# Minibinder mutations against a YuzB family protein

The target was a YuzB family protein from Bacillaceae.

Target sequence: MGLFTKKKQTIKVEFCTNNFDRFYNDDALDELEEFIDKHSIKFREMDCLSFCDECECSPYALINHKFIDANTPEELLKKLKEQL

Starting binder sequence: SYEEVIEAFMGDSRFLHMERVVPTRKSEEEARRIAERYRRLYRERGIDVEFEVLKSERGVRVFLFAPRESEEANKEIRRILREAMRRLAREIRQ

Predicted structure:
């Protein structure tokens, strides 16, 4: 039995497809997906369930059901990393 | 059960995976028939991807799985999974 860093709980992240299309290139998606994969984060992409209609101004995600945004995909990933 | 098998694959580190919730009025059976057609198309191209579907409250949950390979190959496989999912979800949503 080993003690990891402080987080062993499953973190859920949800992204909007249109938000990905608007703000992410392939390199940003690769970086995000690699991080999610490495850290056992539950990742879900949502088509359009009205979440993204209210704000198309910046990259965002729901992290454990909480709306989090940033000016760039890289800054949003940094905020996700801080949730670990 | 089928759902338990899917959840086992989602937690299995030997596979790359992707999940997407697709709103649709189509039944689980209709969505699964579409997904099976995509599985055949990708298999004909030599791409080893499993396509699975579960009922969801407002549509279906779609799951893609592919075996892990080298890190360089995995990057390309993830991109293939993204494109496959986008196409499949569009058709299921119709």
């Amino acid at each position: 039995m080993g003690l990891f860093t402080k987080k062993k709980q499953t973190i859920k992240v949800e992204f909007c497809t249109n938000n990905f299309d608007r703000f992410y290139n392939d390199d940003a998606l690769d970086e995000l997906e690699e991080f999610i994969d490495k850290h056992s984060i539950k990742f879900r992409e949502m088509d359009c369930l009205s979440f993204c209609d209210e704000c198309e101004c910046s990259p965002y995600a729901l992290i454990n059901h909480k709306f989090i945004d940033a000016n760039t995909p890289e800054e949003l990933l940094k905020k996700l990393k801080e949730q670990l | 059960s089928y759902e338990e098998v899917i959840e086992a694959f989602m937690g299995d580190s030997r596979f790359l995976h992707m999940e997407r919730v697709v709103p649709t009025r189509k039944s689980e059976e209709e969505a699964r028939r579409i997904a099976e057609r995509y599985r055949r198309l990708y298999r004909e191209r030599g791409i080893d991807v499993e396509f699975e579907v579960l009922k969801s409250e407002r549509g279906v949950r779609v799951f893609l799985f592919a075996p892990r390979e080298s890190e360089e190959a995995n990057k390309e496989i993830r991109r293939i999974l993204r494109e496959a999912m986008r196409r499949l979800a569009r058709e299921i949503r119709q």

All structures and outcomes here were computed predictions, and none was measured in an assay.

## R58->Y and R93->K

In summary, R58->Y with R93->K was predicted to be a neutral change from the starting design. Binder position 58, in a loop, had no stable target contact with either side chain. On helix 3, K93 kept the salt bridge that arginine had made to target D47 and also packed against it, suggesting that either positive residue could serve there. The starting design remained the running best.

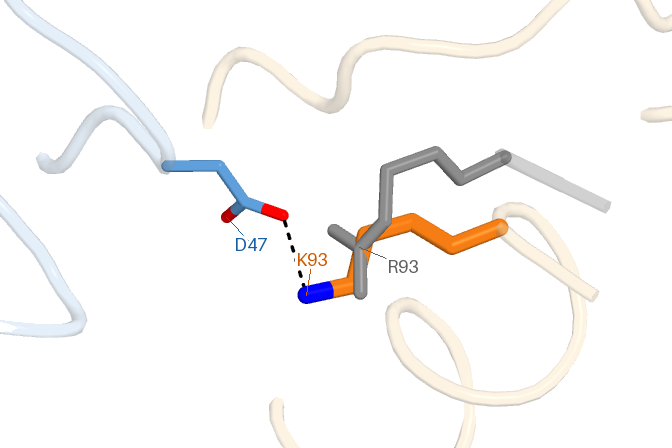
R93->K beside target D47, with the old side chain in gray, the new one in orange and the target in blue. Each close-up shows one of several predicted models, with close polar atoms joined by dashes; the description keeps to bonds found in a majority of the models.

## E7->N and R86->M

For this binder, E7->N with R86->M was predicted to hinder binding severely. E7, on helix 1, had made no lasting target contact, whereas R86, on helix 3, had formed a salt bridge with target D21. The candidate could not be placed reliably on the target, so the loss of that charge pair was only a plausible cause. Both mutations were dropped.

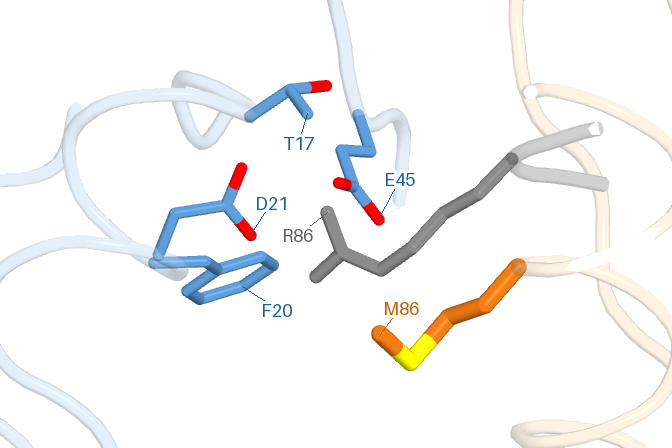
R86->M with target T17, F20, D21 and E45.

## M18->R and R20->M

Compared with the running best, M18->R and R20->M in binder strand 1 produced much tighter predicted binding. M18 had only grazed target E33, but R18 formed a salt bridge with it and packed against both E33 and target F43, using arginine's long chain as well as its charge. M20 gave up arginine's salt bridges to target E45 and D47 while still packing against E45, which gained binder R86 as a partner.

The new contacts at position 18 offered a likely explanation, although neither mutation was tested alone. This candidate became the running best.

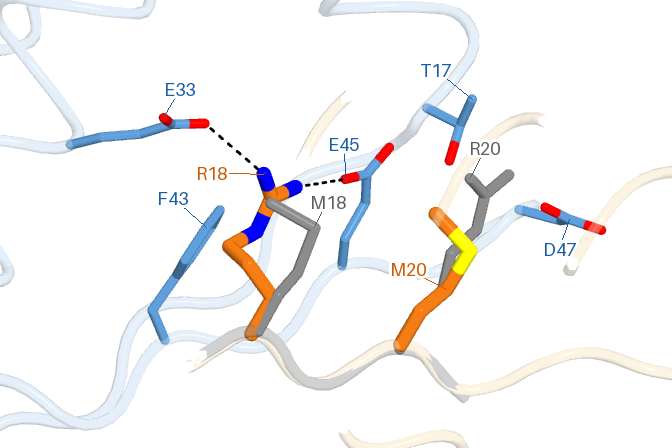
M18->R and R20->M with target T17, E33, F43, E45 and D47.

## K75->N and R82->W

The effect of K75->N and R82->W on predicted binding, judged against the running best, was a large reduction. On helix 3, position 75 merely traded a faint contact with target D30 for one with target E34. R82, however, had formed salt bridges with target D26, D30 and E33. Tryptophan hydrogen-bonded to E33 and lay against it and target F43, but probably could not replace a positive charge in this acidic cluster. Binder R18 and R79 also lost salt bridges, and new ones elsewhere did not compensate. Neither mutation was kept.

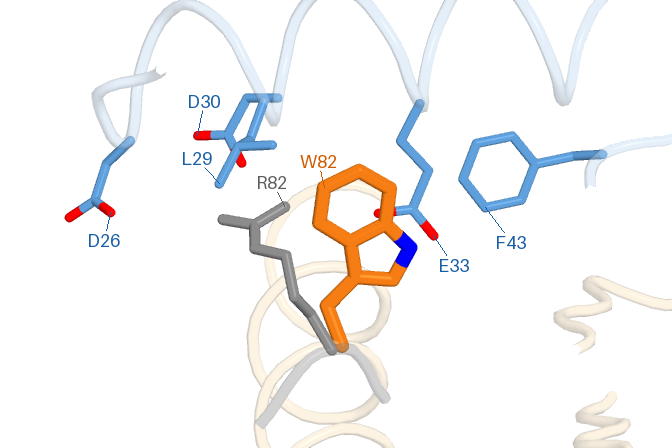
R82->W with target D26, L29, D30, E33 and F43.

## G11->R and M20->R

Introduced into the running best, G11->R and M20->R produced a loss in predicted binding. Position 11, on helix 1, engaged the target neither before nor after. Restoring R20 recovered its salt bridges to target E45 and D47, but binder R86 lost its own to target D21 and E45. The arginines may have competed for one acidic patch, though an indirect cost of replacing G11 was also possible. The pair was discarded.

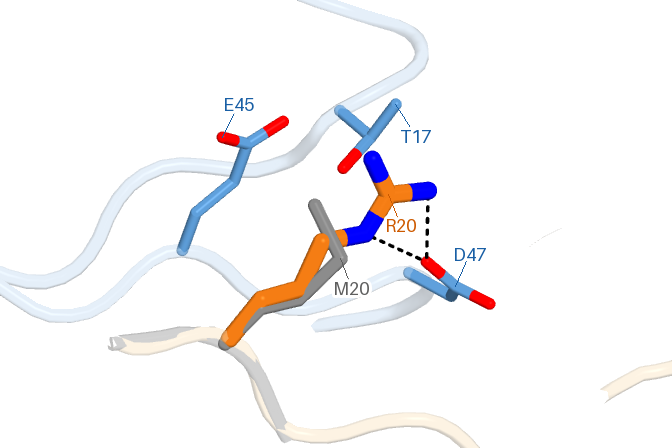
M20->R with target T17, E45 and D47.

## L16->E and R18->I

The prediction for L16->E with R18->I amounted to a major setback. On strand 1, L16 had brushed target D37, and R18 had engaged target E33 and F43. No dependable arrangement of the new complex emerged. Adding a negative charge while removing a positive one presumably suited the acidic target helix poorly, and the running best stood.

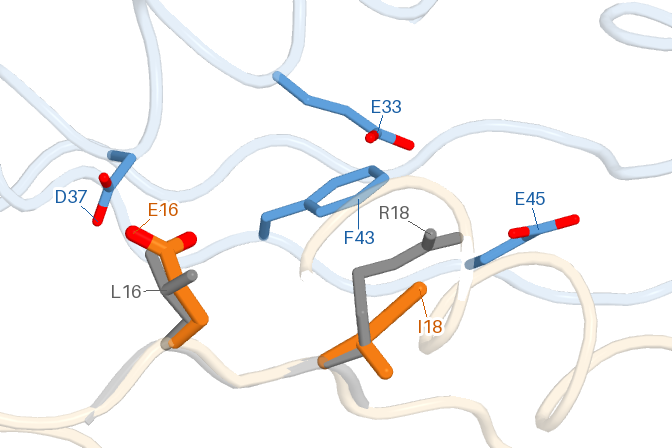
L16->E and R18->I, laid onto the earlier design's pose, with target E33, D37, F43 and E45.

## M20->H and R78->H

For this binder, M20->H with R78->H greatly hindered modelled binding. H20 still packed against target E45 and added hydrogen bonds to target T17 and D47. On helix 3, R78 had rested against target E33 and E34 and formed a salt bridge with target D37. The shorter, mostly uncharged histidine touched E33 and D37 without that bridge, a loss that may have outweighed the added hydrogen bonds. Neither mutation was carried forward.

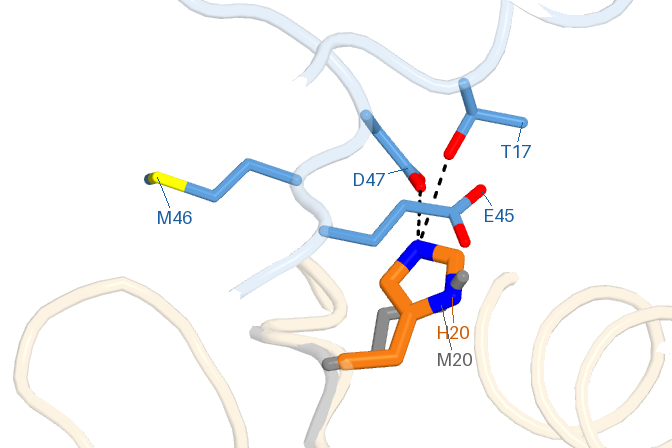
M20->H with target T17, E45, M46 and D47.

## F15->Y and P23->K

F15->Y and P23->K in binder strand 1, when compared with the running best, produced tighter predicted binding. Position 15 had no persistent target contact in either form. K23 packed against target D47 as proline had, but added a backbone hydrogen bond to it, and binder V21 gained a backbone-to-backbone bond with the same residue.

Proline lacks an amide hydrogen and constrains the backbone, so its removal plausibly let the binder and target strands pair further. This candidate became the running best, with both mutations retained.

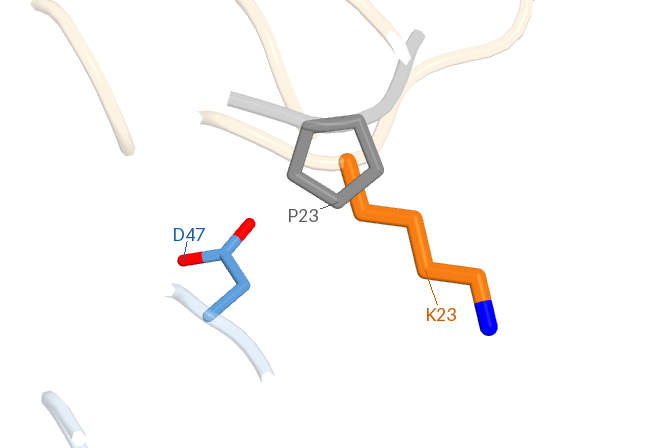
P23->K beside target D47.

## L16->Y and R93->Q

Judged against the running best, the effect of L16->Y and R93->Q was a large reduction in predicted binding. Y16 packed against target D37, which leucine had hardly reached, and hydrogen-bonded to target E33. Q93 replaced the salt bridge to target D47 with a hydrogen bond, and D47 also lost its backbone bond to binder V21 and its packing with binder K23. A looser hold around D47 seemed the likely cost, and the candidate was set aside.

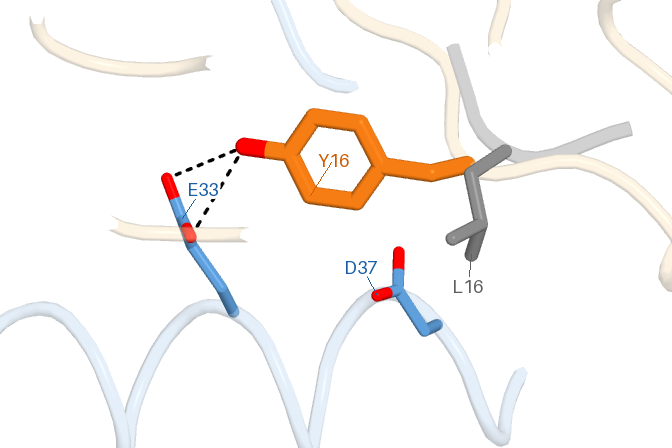
L16->Y with target E33 and D37.

## F9->Y and G11->R

Introduced into the running best, F9->Y and G11->R produced a steep loss in computed binding. Neither helix 1 position contacted the target consistently, before or after, yet the binder shifted. Its E19 gained a backbone bond to target F43, while its K23 left target D47 for M46. Direct contacts did not explain the result, which might have reflected a change within the binder's fold. Both mutations were dropped.

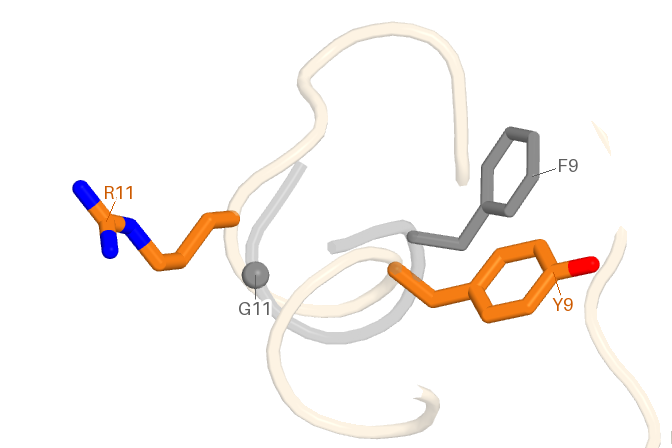
F9->Y and G11->R, with the old binder laid onto the new pose and no target residue near enough to draw.

## R82->E and R86->K

In summary, R82->E with R86->K was a severe predicted setback. R82 had paired with target D26, D30 and E33, and R86 with target D21. The candidate had no trustworthy placement from which to read new contacts. Because lysine preserved the charge at 86, repulsion between binder E82 and the acidic cluster was the stronger suspect. The running best was unchanged.

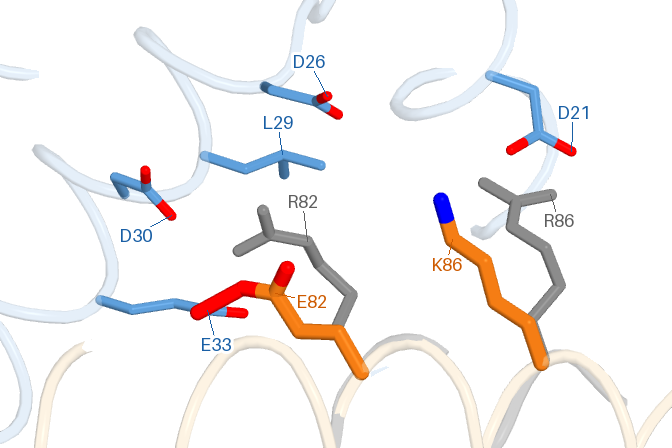
R82->E and R86->K with target D21, D26, L29, D30 and E33.

## V53->I and R87->L

For this binder, V53->I with R87->L was predicted to be binding-neutral. Position 53 on strand 2 and position 87 on helix 3 made no sustained target contact in either design. Unlike its neighbor R86, R87 had no acidic partner on the target to lose, which probably explained the tolerance. The mutations were not adopted.

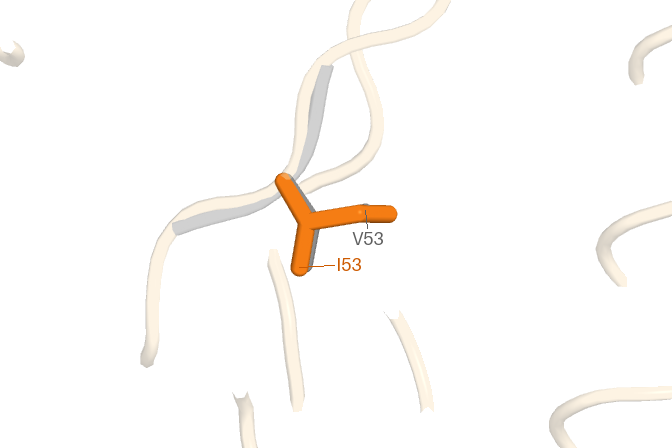
V53->I, with no target residue near enough to draw.

## L16->R and V21->F

Compared with the running best, L16->R and V21->F produced looser predicted binding. R16 turned a marginal contact with target D37 into a salt bridge, and binder R18 also bridged to D37, but binder R68 lost its bridge there. On strand 1, V21 had packed against target R44 and M46 and made backbone bonds with target E45 and D47. F21 kept only the M46 and E45 contacts, suggesting that compact, strand-favoring valine fitted better than a bulky ring. The pair was not kept.

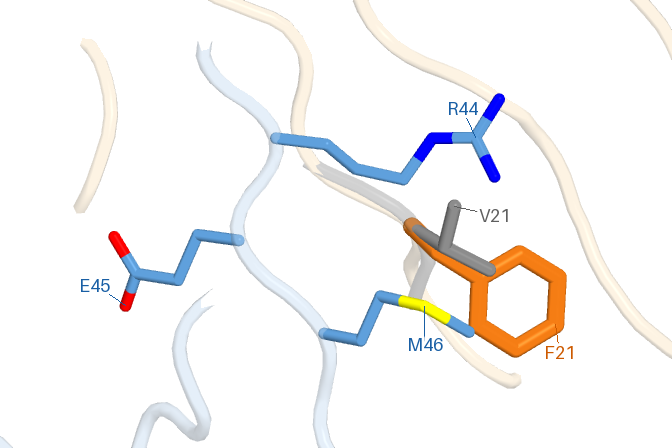
V21->F with target R44, E45 and M46.

## E19->D and V21->K

The effect of E19->D and V21->K on modelled binding, judged against the running best, was a reduction. On strand 1, D19 preserved glutamate's salt bridge to target R44 and its backbone bond to target E45. K21 likewise preserved valine's contacts, but brought a positive charge close to R44. That repulsion was the apparent liability, although the shorter acid at 19 could have contributed. Both mutations were discarded.

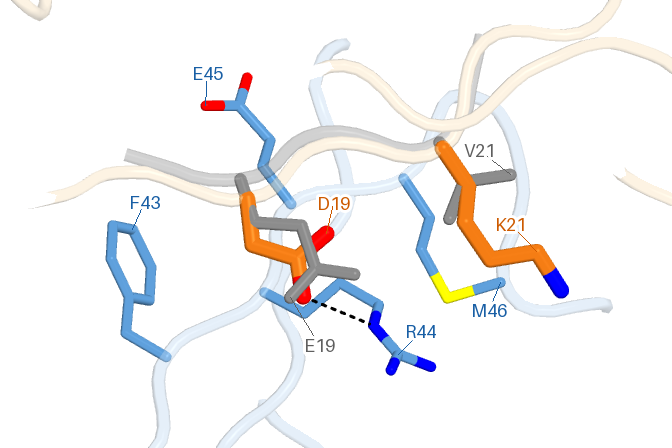
E19->D and V21->K with target F43, R44, E45 and M46.

## R68->P and R82->Y

Introduced into the running best, R68->P and R82->Y produced a large loss in predicted binding. Proline removed the salt bridge from binder loop position 68 to target D37. Y82 packed against target E33 but had none of arginine's salt bridges. As with tryptophan earlier, an aromatic ring appeared a poor substitute for charge at 82, though the loop mutation may have shared the blame. The running best stood.

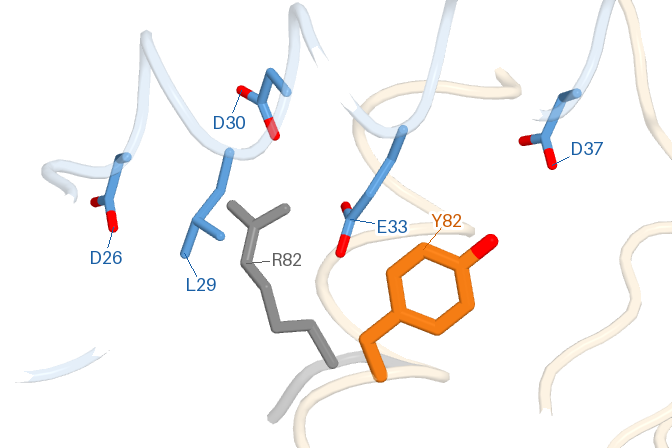
R82->Y with target D26, L29, D30, E33 and D37.

## V21->R and E71->Q

The prediction for V21->R with E71->Q came down to a setback. R21 placed a positive charge near target R44 and lost valine's packing there, along with the backbone bond to target D47. On helix 3, Q71 gave up only a glancing contact with target K38. The result echoed the lysine candidate and suggested that positive charge did not suit position 21. Neither mutation was retained.

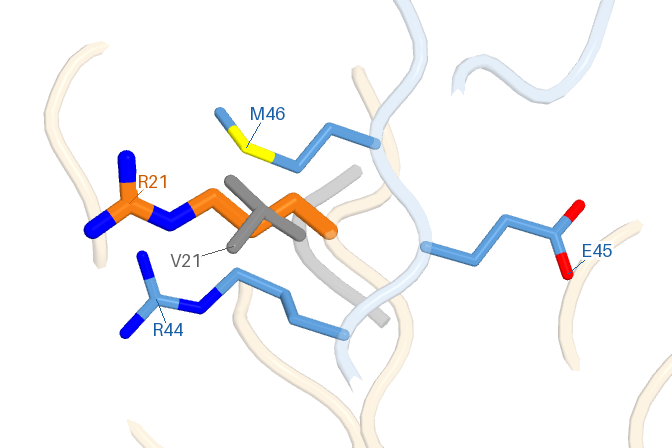
V21->R with target R44, E45 and M46.

## R78->H and R86->Y

For this binder, R78->H with R86->Y was expected to hinder binding greatly. H78 made a hydrogen bond to target D37 in place of a salt bridge. Y86 packed against and hydrogen-bonded to target E45, but lost arginine's bridge to target D21. Neutral polar contacts again seemed unable to stand in for the charge pairs of helix 3, and the candidate was dropped.

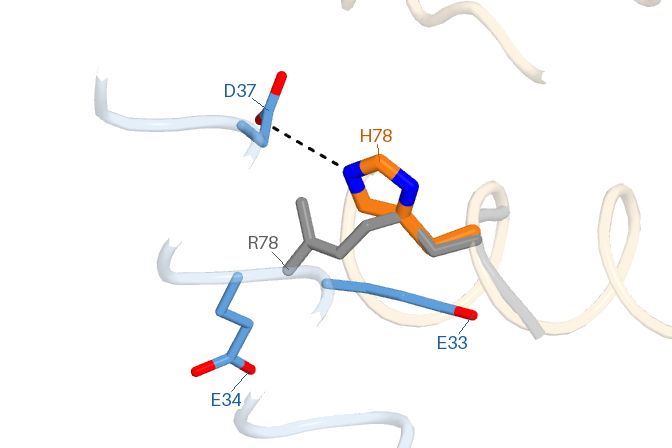
R78->H with target E33, E34 and D37.

## R18->N and E19->Q

R18->N and E19->Q in the binder, when compared with the running best, produced much looser predicted binding. The short N18 scarcely reached target E33 and F43 and made no salt bridge. Q19 lost both the bridge to target R44 and the backbone bond to target E45, contacting F43 instead. Neutralizing these adjacent positions probably undermined charge matching and strand pairing together. The pair was set aside.

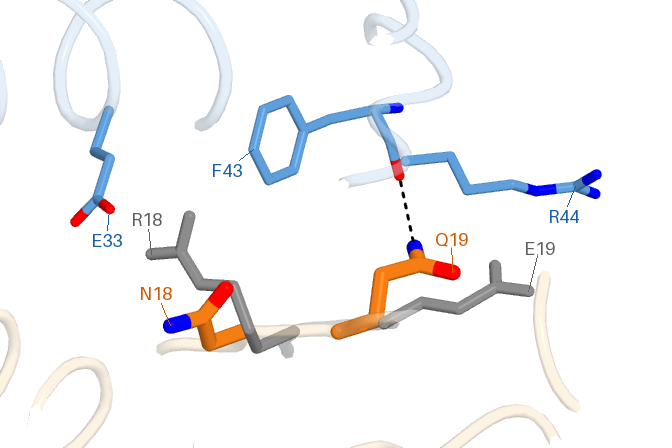
R18->N and E19->Q with target E33, F43 and R44.

## E19->Q and E71->Y

Judged against the running best, the effect of E19->Q and E71->Y was a large reduction in predicted binding. This time Q19 kept the backbone bond to target E45 and the packing against target R44, but a hydrogen bond replaced the R44 salt bridge. Y71 lost the faint contact with target K38, and binder R68 lost its bridge to target D37. Both glutamine candidates pointed to a need for negative charge at 19, without isolating it. Neither mutation was kept.

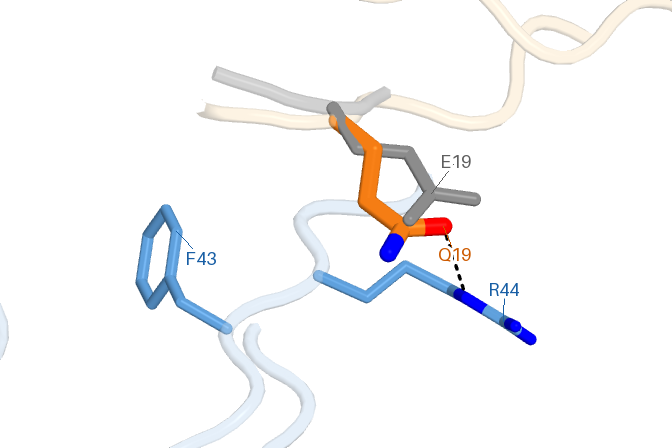
E19->Q with target F43 and R44.

## The final design: F15->Y, M18->R, R20->M and P23->K

The best design overall carried these four mutations, all in strand 1. Its interface was modelled with confidence, and its predicted binding was far better than that of the starting design.

Final binder sequence: SYEEVIEAFMGDSRYLHREMVVKTRKSEEEARRIAERYRRLYRERGIDVEFEVLKSERGVRVFLFAPRESEEANKEIRRILREAMRRLAREIRQ

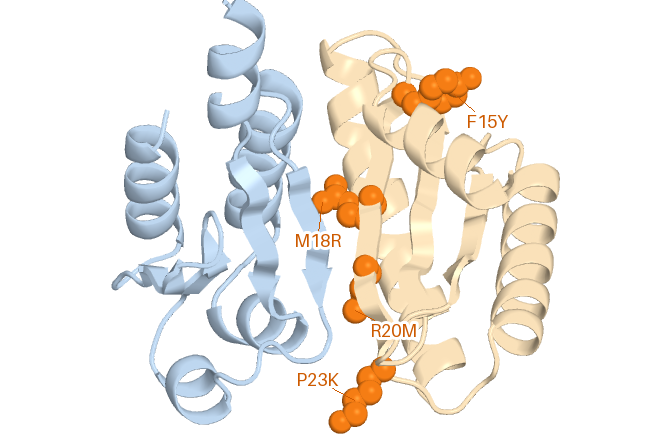
The whole final complex, with the target in pale blue, the binder in pale orange and the side chains that differ from the start as orange spheres.

## What the predictions favored for this target

The predictions favored positive side chains facing the target's acidic surface. On binder helix 3, R82 met target D26, D30 and E33, R78 met target D37, and R86 met target D21. Binder R79 and R68 added salt bridges to target D30 and D37, respectively, and either arginine or lysine served at binder position 93 opposite target D47.

They also favored a binder strand paired with the target's backbone at E45 and D47. The preferred strand had arginine at 18 to reach target E33 and F43, an acid at 19 for target R44, and compact valine at 21 against target R44 and M46. Methionine at 20 packed against target T17 and E45, and lysine in place of proline at 23 accompanied the longer pairing.

Because mutations came in pairs, these preferences remained inferences. The changes to avoid were replacing the binder's arginines at 18, 78, 82 or 86, neutralizing position 19, and putting a bulky or positive residue at 21. Extra positive charge was no general remedy, since candidates that added arginine at 11, 16, 20 or 21 all had weaker predicted binding.